One lysine marks out our target, the fungal glycine cleavage system H protein: it sits in an exposed loop and, in this family, carries the lipoyl cofactor.

Here is the target's sequence: MNGSFCPTLTGTLTDTELPATVGITDYAQTALGDVVYVELPVEGDGVEAGDAIGAIESVKSASDIFSPVSGTVVEANAELVRNPGLINGGGAEDDGWICKIEVKDSKEIETLMDKAGYDAYVKGLGH

And here is the 63-residue helical minibinder we started from: RIARLLFRKIRERKFKNEEDFKEFLEEELKILLKKYGDEEEKKNEIREFFKEIYERYKKFLLR

Predicted structure:
């Protein structure tokens, strides 16, 4: 479980580039088992940190995906519709990302990201 | 959402074999398609979704 926002399966920021990329950890995919369906977040939706934004269905169980940040979903990984097993095949933190969120408040990112990640986020804003 | 309810039913049921699973999915599909009367494109999307679920899940029934 991650930090303040992980009651079940909280999305994790998987890289330092903007917009923020949300995925699940390799540990989380191992716990889920074989993934058979991913309910992706809706592009264009506004979300708040802690909101359920999607879900993962595996052969063992189902889990909701909770957003780690507040903002707008700007892209969902449509490849997961065709190939939900990307999450299992070592790609949970890589090719198996869930969505990208344009974060409303950079303070939320600072709380979740390490220093290098935050610096990259600030550069993306072009201030 | 429809997918969440479907997967819950699958996990709660015991299927004897692939044919039993296929029959279950065909019945669920028929029920769902009645809701979309003349929306043929949407109905085709749902048919393809159920086909994908059968193909993906049957591999795990045999494991």
């Amino acid at each position: 479980m991650n930090g303040s926002f992980c009651p079940t399966l909280t999305g994790t920021l998987t890289d330092t580039e903007l917009p923020a990329t949300v995925g699940i950890t390799d540990y989380a995919q191992t716990a889920l088992g074989d993934v058979v369906y991913v309910e992706l977040p809706v592009e264009g939706d506004g979300v708040e940190a802690g909101d359920a934004i999607g879900a993962i269905e595996s052969v063992k169980s189902a889990s909701d995906i909770f957003s780690p940040v507040s903002g707008t979903v700007v892209e969902a990984n449509a490849e997961l519709v065709r190939n939900p097993g990307l999450i299992n095949g070592g790609g949970a933190e890589d090719d198996g990302w869930i969505c990208k969120i344009e974060v409303k408040d950079s303070k939320e990112i600072e709380t979740l990201m390490d220093k290098a990640g935050y610096d990259a986020y600030v550069k993306g804003l072009g201030h | 959402r429809i997918a969440r309810l479907l997967f819950r039913k699958i996990r709660e049921r015991k299927f004897k074999n692939e044919e039993d699973f296929k029959e279950f999915l065909e019945e669920e599909l028929k029920i769902l398609l009645k809701k979309y009367g003349d929306e043929e494109e949407k109905k085709n999307e749902i048919r393809e979704f159920f086909k994908e679920i059968y193909e993906r899940y049957k591999k795990f029934l045999l494991r």

Nothing was measured at the bench, so every structure and outcome you will hear about was computed. Mutations were always in the binder, and each mutant was made from, and compared with, the best design so far.

The starting design could not be placed reliably on the target, so its residues had no contacts to report. We began in helix 1, with leucine in place of Phe7 and alanine in place of Arg11. Predicted binding worsened, and the placement stayed uncertain.

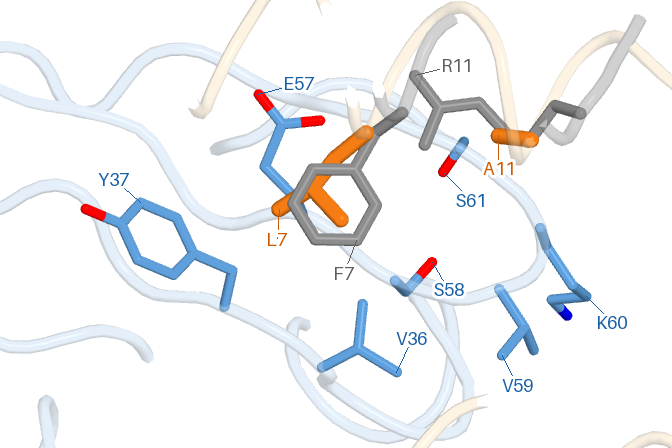
Leu7 and Ala11 near the target's Tyr37 and Glu57, with old side chains gray, new ones orange and target residues blue. Each close-up shows one of several predicted models, with close polar atoms joined by dashes; a bond that most other predictions lack is treated as absent in the text.

Next came leucine in place of Phe60, in helix 3, and glutamate in place of Arg63, at the tail. In silico, affinity declined, with no dependable interface to explain why.

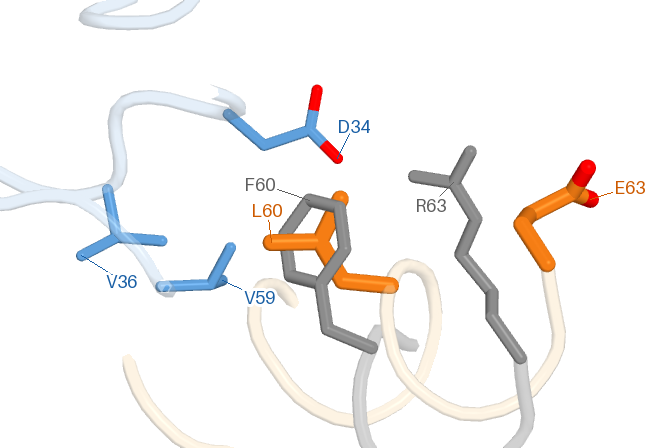
Leu60 and Glu63 with the target's Asp34, Val36 and Val59.

Helix 3 then took serine in place of Ile53, isoleucine in place of Arg56 and phenylalanine in place of Tyr57. These shifted predicted binding unfavorably, and the binder again found no clear position.

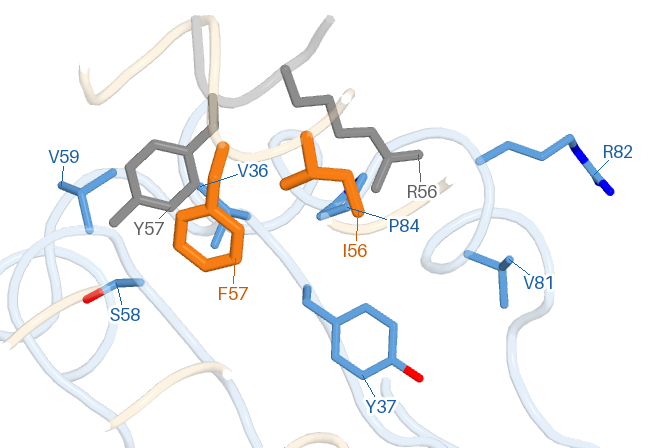
Ile56 and Phe57 with the target's Val36, Val59 and Val81.

Bearing glycine in place of Arg11, and leucine in place of both Glu52 and Ile53 in helix 3, the binder was predicted to bind less strongly. Glycine can loosen a helix, but the contacts offered no explanation.

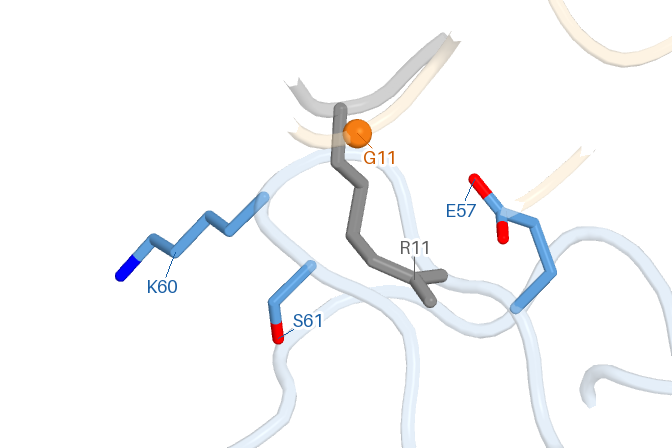
Gly11 near the target's Glu57, Lys60 and Ser61, with the old binder overlaid on the new pose.

With phenylalanine in place of Arg11 and tryptophan in place of Phe60, contact was expected to weaken. The added aromatic bulk produced no convincing complex.

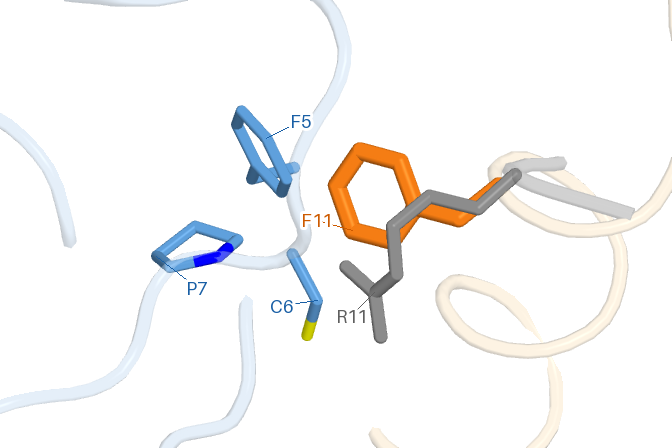
Phe11 near the target's Phe5, Cys6 and Pro7, with the old binder overlaid on the new pose.

Then came serine in place of Arg1 at the N terminus, isoleucine in place of Phe7 and methionine in place of Tyr57. Here predicted binding improved greatly, and this became the best design so far, now with a well-defined position. Ser1 hydrogen-bonded to the target's Glu39, Ile7 nestled against its Val36, Tyr37 and Glu57, and Met57 lay on its Val36 and Val59. Aliphatic side chains may have fitted this largely hydrophobic patch better than rings, though the mutations shared the credit.

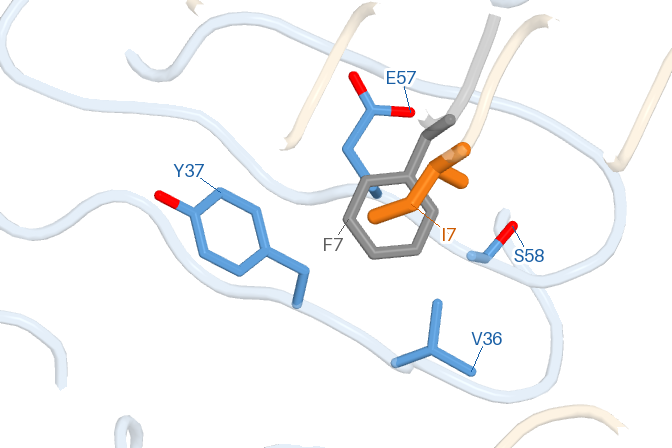
Ile7 with the target's Val36, Tyr37, Glu57 and Ser58.

The next mutant had alanine in place of Arg4 and leucine in place of Ile7. Arg4, in helix 1, had rested on the target's Tyr37, Ala55 and Glu57 and formed salt bridges with Glu57 and Asp64, while Ile7 had met Val36, Tyr37 and Glu57. Computed affinity declined. Ala4 only grazed Glu57, and Leu7 lost Tyr37. The binder's Arg11 gained a hydrogen bond to the target's Val59 backbone, apparently too little to repay the lost charge pairing and packing.

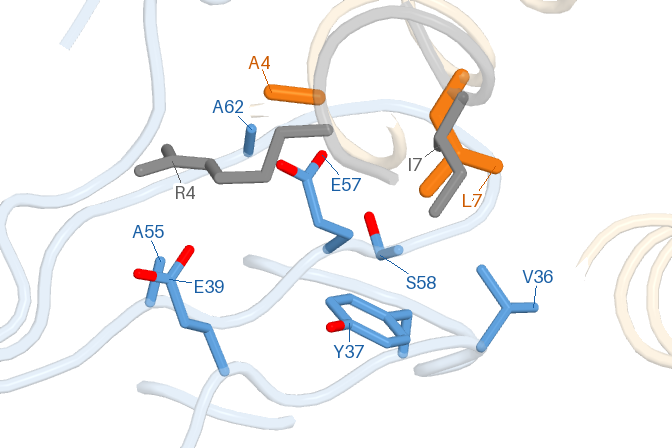
Ala4 and Leu7 with the target's Val36, Tyr37, Ala55 and Glu57.

Also in helix 1, we had proline in place of Ala3, which touched the target's Tyr37, and glutamate in place of Leu5, which had no lasting contact. These shifted predicted binding favorably, and both were kept. Pro3 still leaned on Tyr37 and Glu5 stayed off the target, so the contacts said little. Proline and glutamate both suit the first turn of a helix, and may have steadied it.

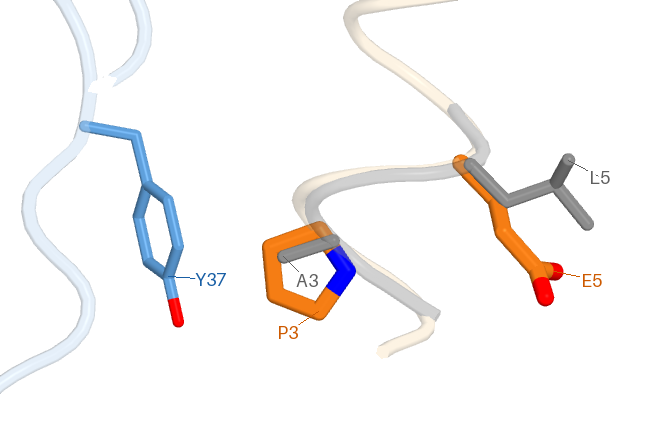
Pro3 and Glu5 with the target's Tyr37.

Now take lysine in place of Arg4, partner of the target's Glu57 and Asp64, and valine in place of Ile7, which lay on its Val36 and Tyr37. This binder was predicted to bind far less strongly, and could no longer be placed reliably. Lysine kept the charge but lacked arginine's broad, flat head, and valine was a carbon short; either could have mattered.

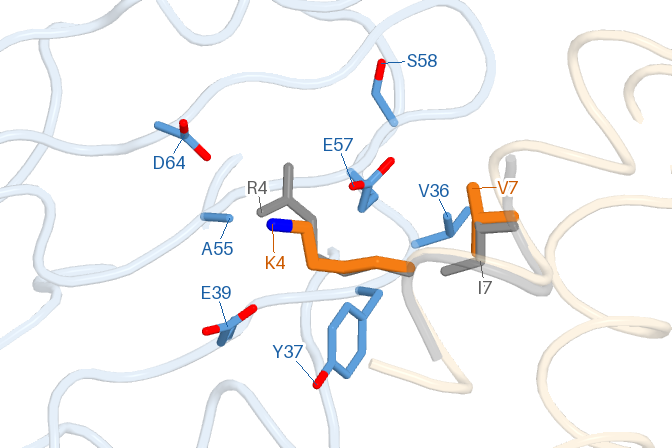
Lys4 and Val7 with the target's Val36, Tyr37, Glu57 and Asp64.

In helix 3 came proline in place of Lys59, which made no lasting contact, and leucine in place of Phe60, which rested on the target's Asp34 and Val59. Contact was expected to strengthen, and both were carried forward. Pro59 stayed off the target, Leu60 kept the same partners, and the binder's Arg63 gained a salt bridge to Asp34. Perhaps the reshaped helix end brought it within reach. Recall that Leu60 had fared worse alongside Glu63, which could not form that bridge, although the background differed too.

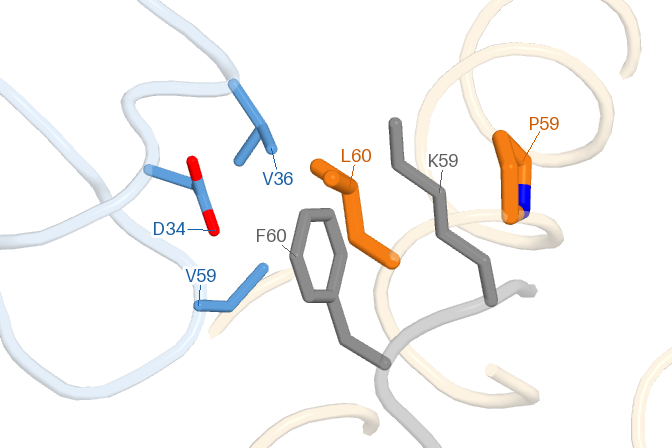
Pro59 and Leu60 with the target's Asp34, Val36 and Val59.

Then we had histidine in place of Arg4, arginine in place of Glu52 and lysine in place of Arg63. The original arginines had paired with target carboxylates, while Glu52 had only brushed the target's Val81. Predicted binding worsened. Arg52 settled against Val81, and His4 touched and hydrogen-bonded to Glu57, but Lys63 let go of Asp34 and the binder's Ser1 lost Glu39. The missing salt bridges were the likeliest cost.

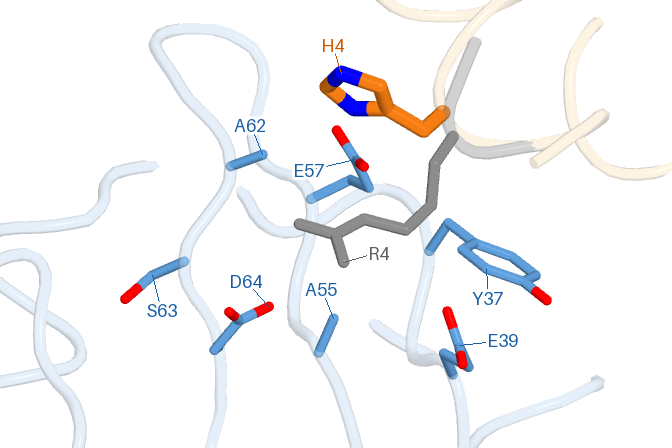
His4 with the target's Tyr37, Ala55, Glu57 and Asp64.

Consider serine in place of Arg11 and methionine in place of Arg56. Arg11 had formed a salt bridge with the target's Glu57, hydrogen-bonded to the backbone of Ser58 and Ser61, and stretched along Val59, Ser61 and our opening lysine, Lys60. Arg56 had hydrogen-bonded to the backbone of the target's Val36 and Val81, while lying against Val36 and Pro84. In silico, affinity fell steeply, and the placement became uncertain. Serine was probably too short to reach the loop, and methionine's side chain could not donate those hydrogen bonds.

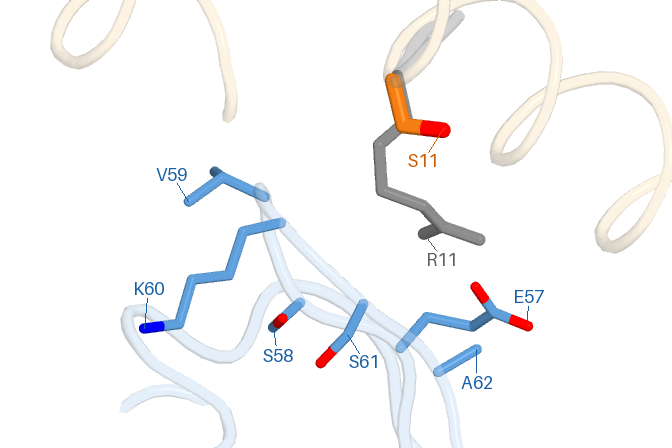
Ser11 by the target's Glu57 through Ala62, with the mutant overlaid on the earlier pose.

Another mutant had proline in place of Arg4, histidine in place of Ile7 and lysine in place of Arg11, all residues that had touched the target's Glu57. These shifted predicted binding very unfavorably and left no trustworthy complex. Plausibly, too much of helix 1's charge pairing and hydrophobic fit went at once.

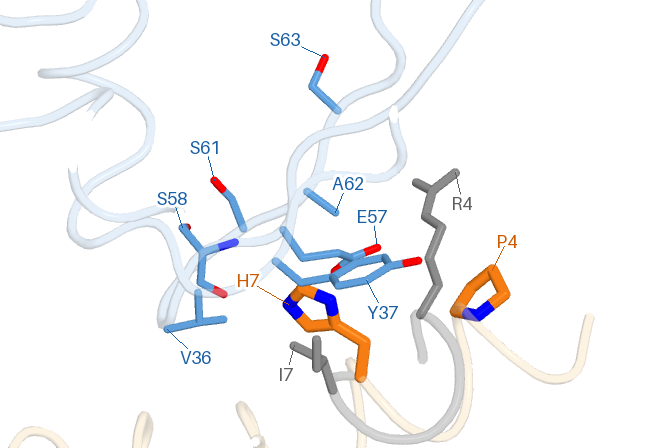
Pro4 and His7 near the target's Tyr37 and Glu57, with the mutant overlaid on the earlier pose.

In helix 2, lysine in place of Glu19 and glutamate in place of Lys30 changed residues with no lasting target contact. The binder was predicted to bind about as strongly, and the pair was not kept. Both new side chains stayed off the interface, presumably why reversing their charges mattered little.

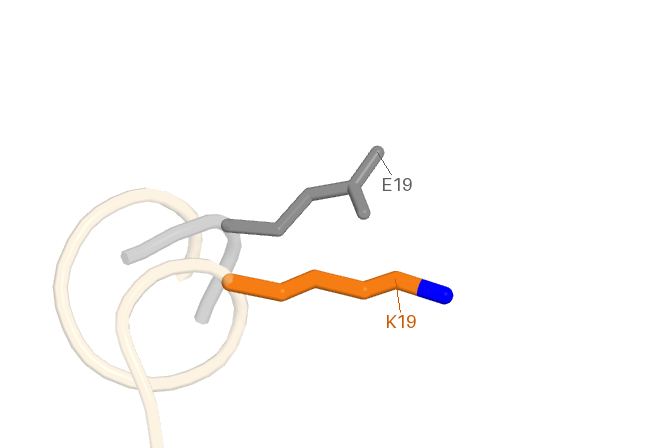
Lys19, with no target residue close enough to draw.

Back in helix 1 came glutamate in place of Pro3 and arginine in place of Ile7, both of which had leaned on the target's Tyr37. Contact was expected to weaken sharply, and the binder lost its defined position. Charged groups were probably a poor match for the surface around the target's Val36 and Tyr37.

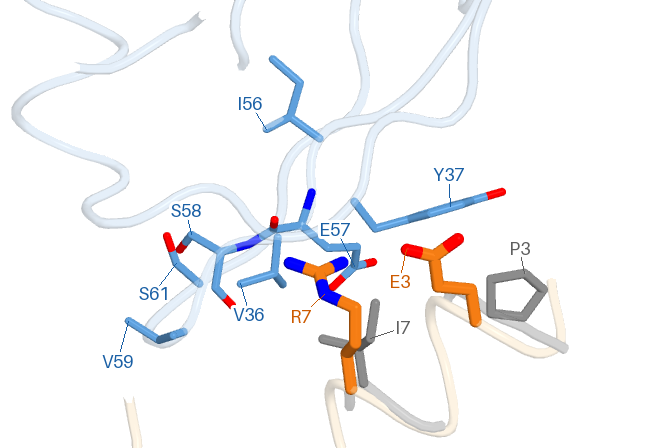
Glu3 and Arg7 near the target's Val36 and Tyr37, with the mutant overlaid on the earlier pose.

We also had threonine in place of Leu32 and phenylalanine in place of Tyr36, in helix 2, and aspartate in place of the binder's Glu39, in the following loop. None had held on to the target. Predicted binding roughly held, probably because the replacements stayed clear too, and they were not kept.

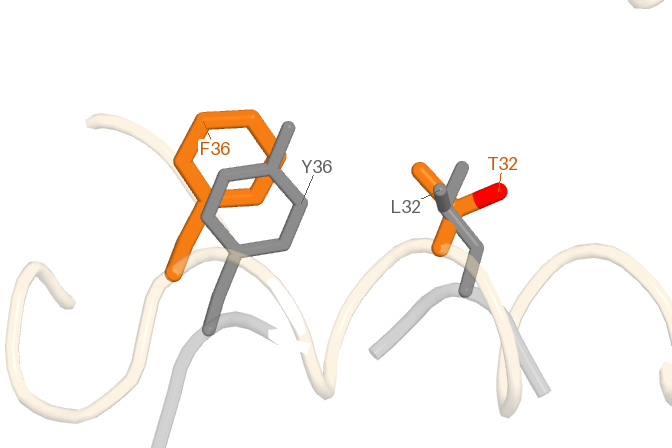
Thr32 and Phe36, with no target residue close enough to draw.

So the best design overall carried Ser1, Pro3, Glu5, Ile7, Met57, Pro59 and Leu60, and was predicted to bind far better than the start, with a well-defined interface.

Here is its sequence: SIPRELIRKIRERKFKNEEDFKEFLEEELKILLKKYGDEEEKKNEIREFFKEIYERMKPLLLR

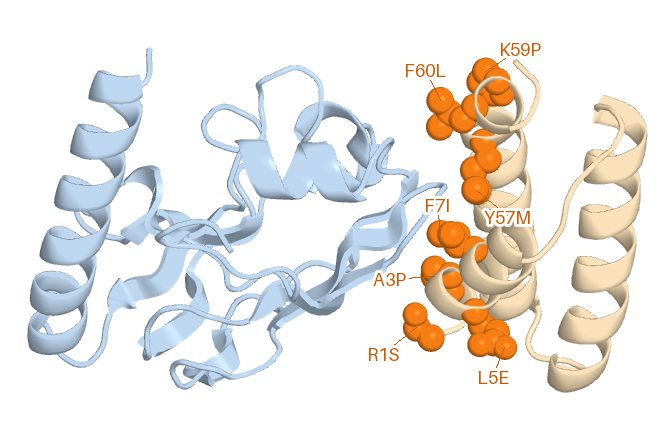
The final complex, target pale blue and binder pale orange, with side chains that differ from the start as orange spheres.

What, then, did this target want? Remembering that no mutation was tested alone, the predictions favored a hydrophobic center ringed by arginines. In the center, the binder's Pro3, Ile7 and Phe49 covered the target's Tyr37, Ile7 and Met57 met its Val36, and Leu60 met its Val59. Around them, the binder's Arg4 paired with Glu57 and Asp64, Arg11 gripped Glu57 and the lysine loop, Arg56 held the backbone of Val36 and Val81, and Arg63 paired with Asp34. At the edge, Ser1 offered a hydrogen bond to the target's Glu39.

The helix 2 positions we tried tolerated change. What the predictions argued against was replacing those arginines, even with lysine, or giving position 7 a smaller, polar or differently branched side chain than isoleucine.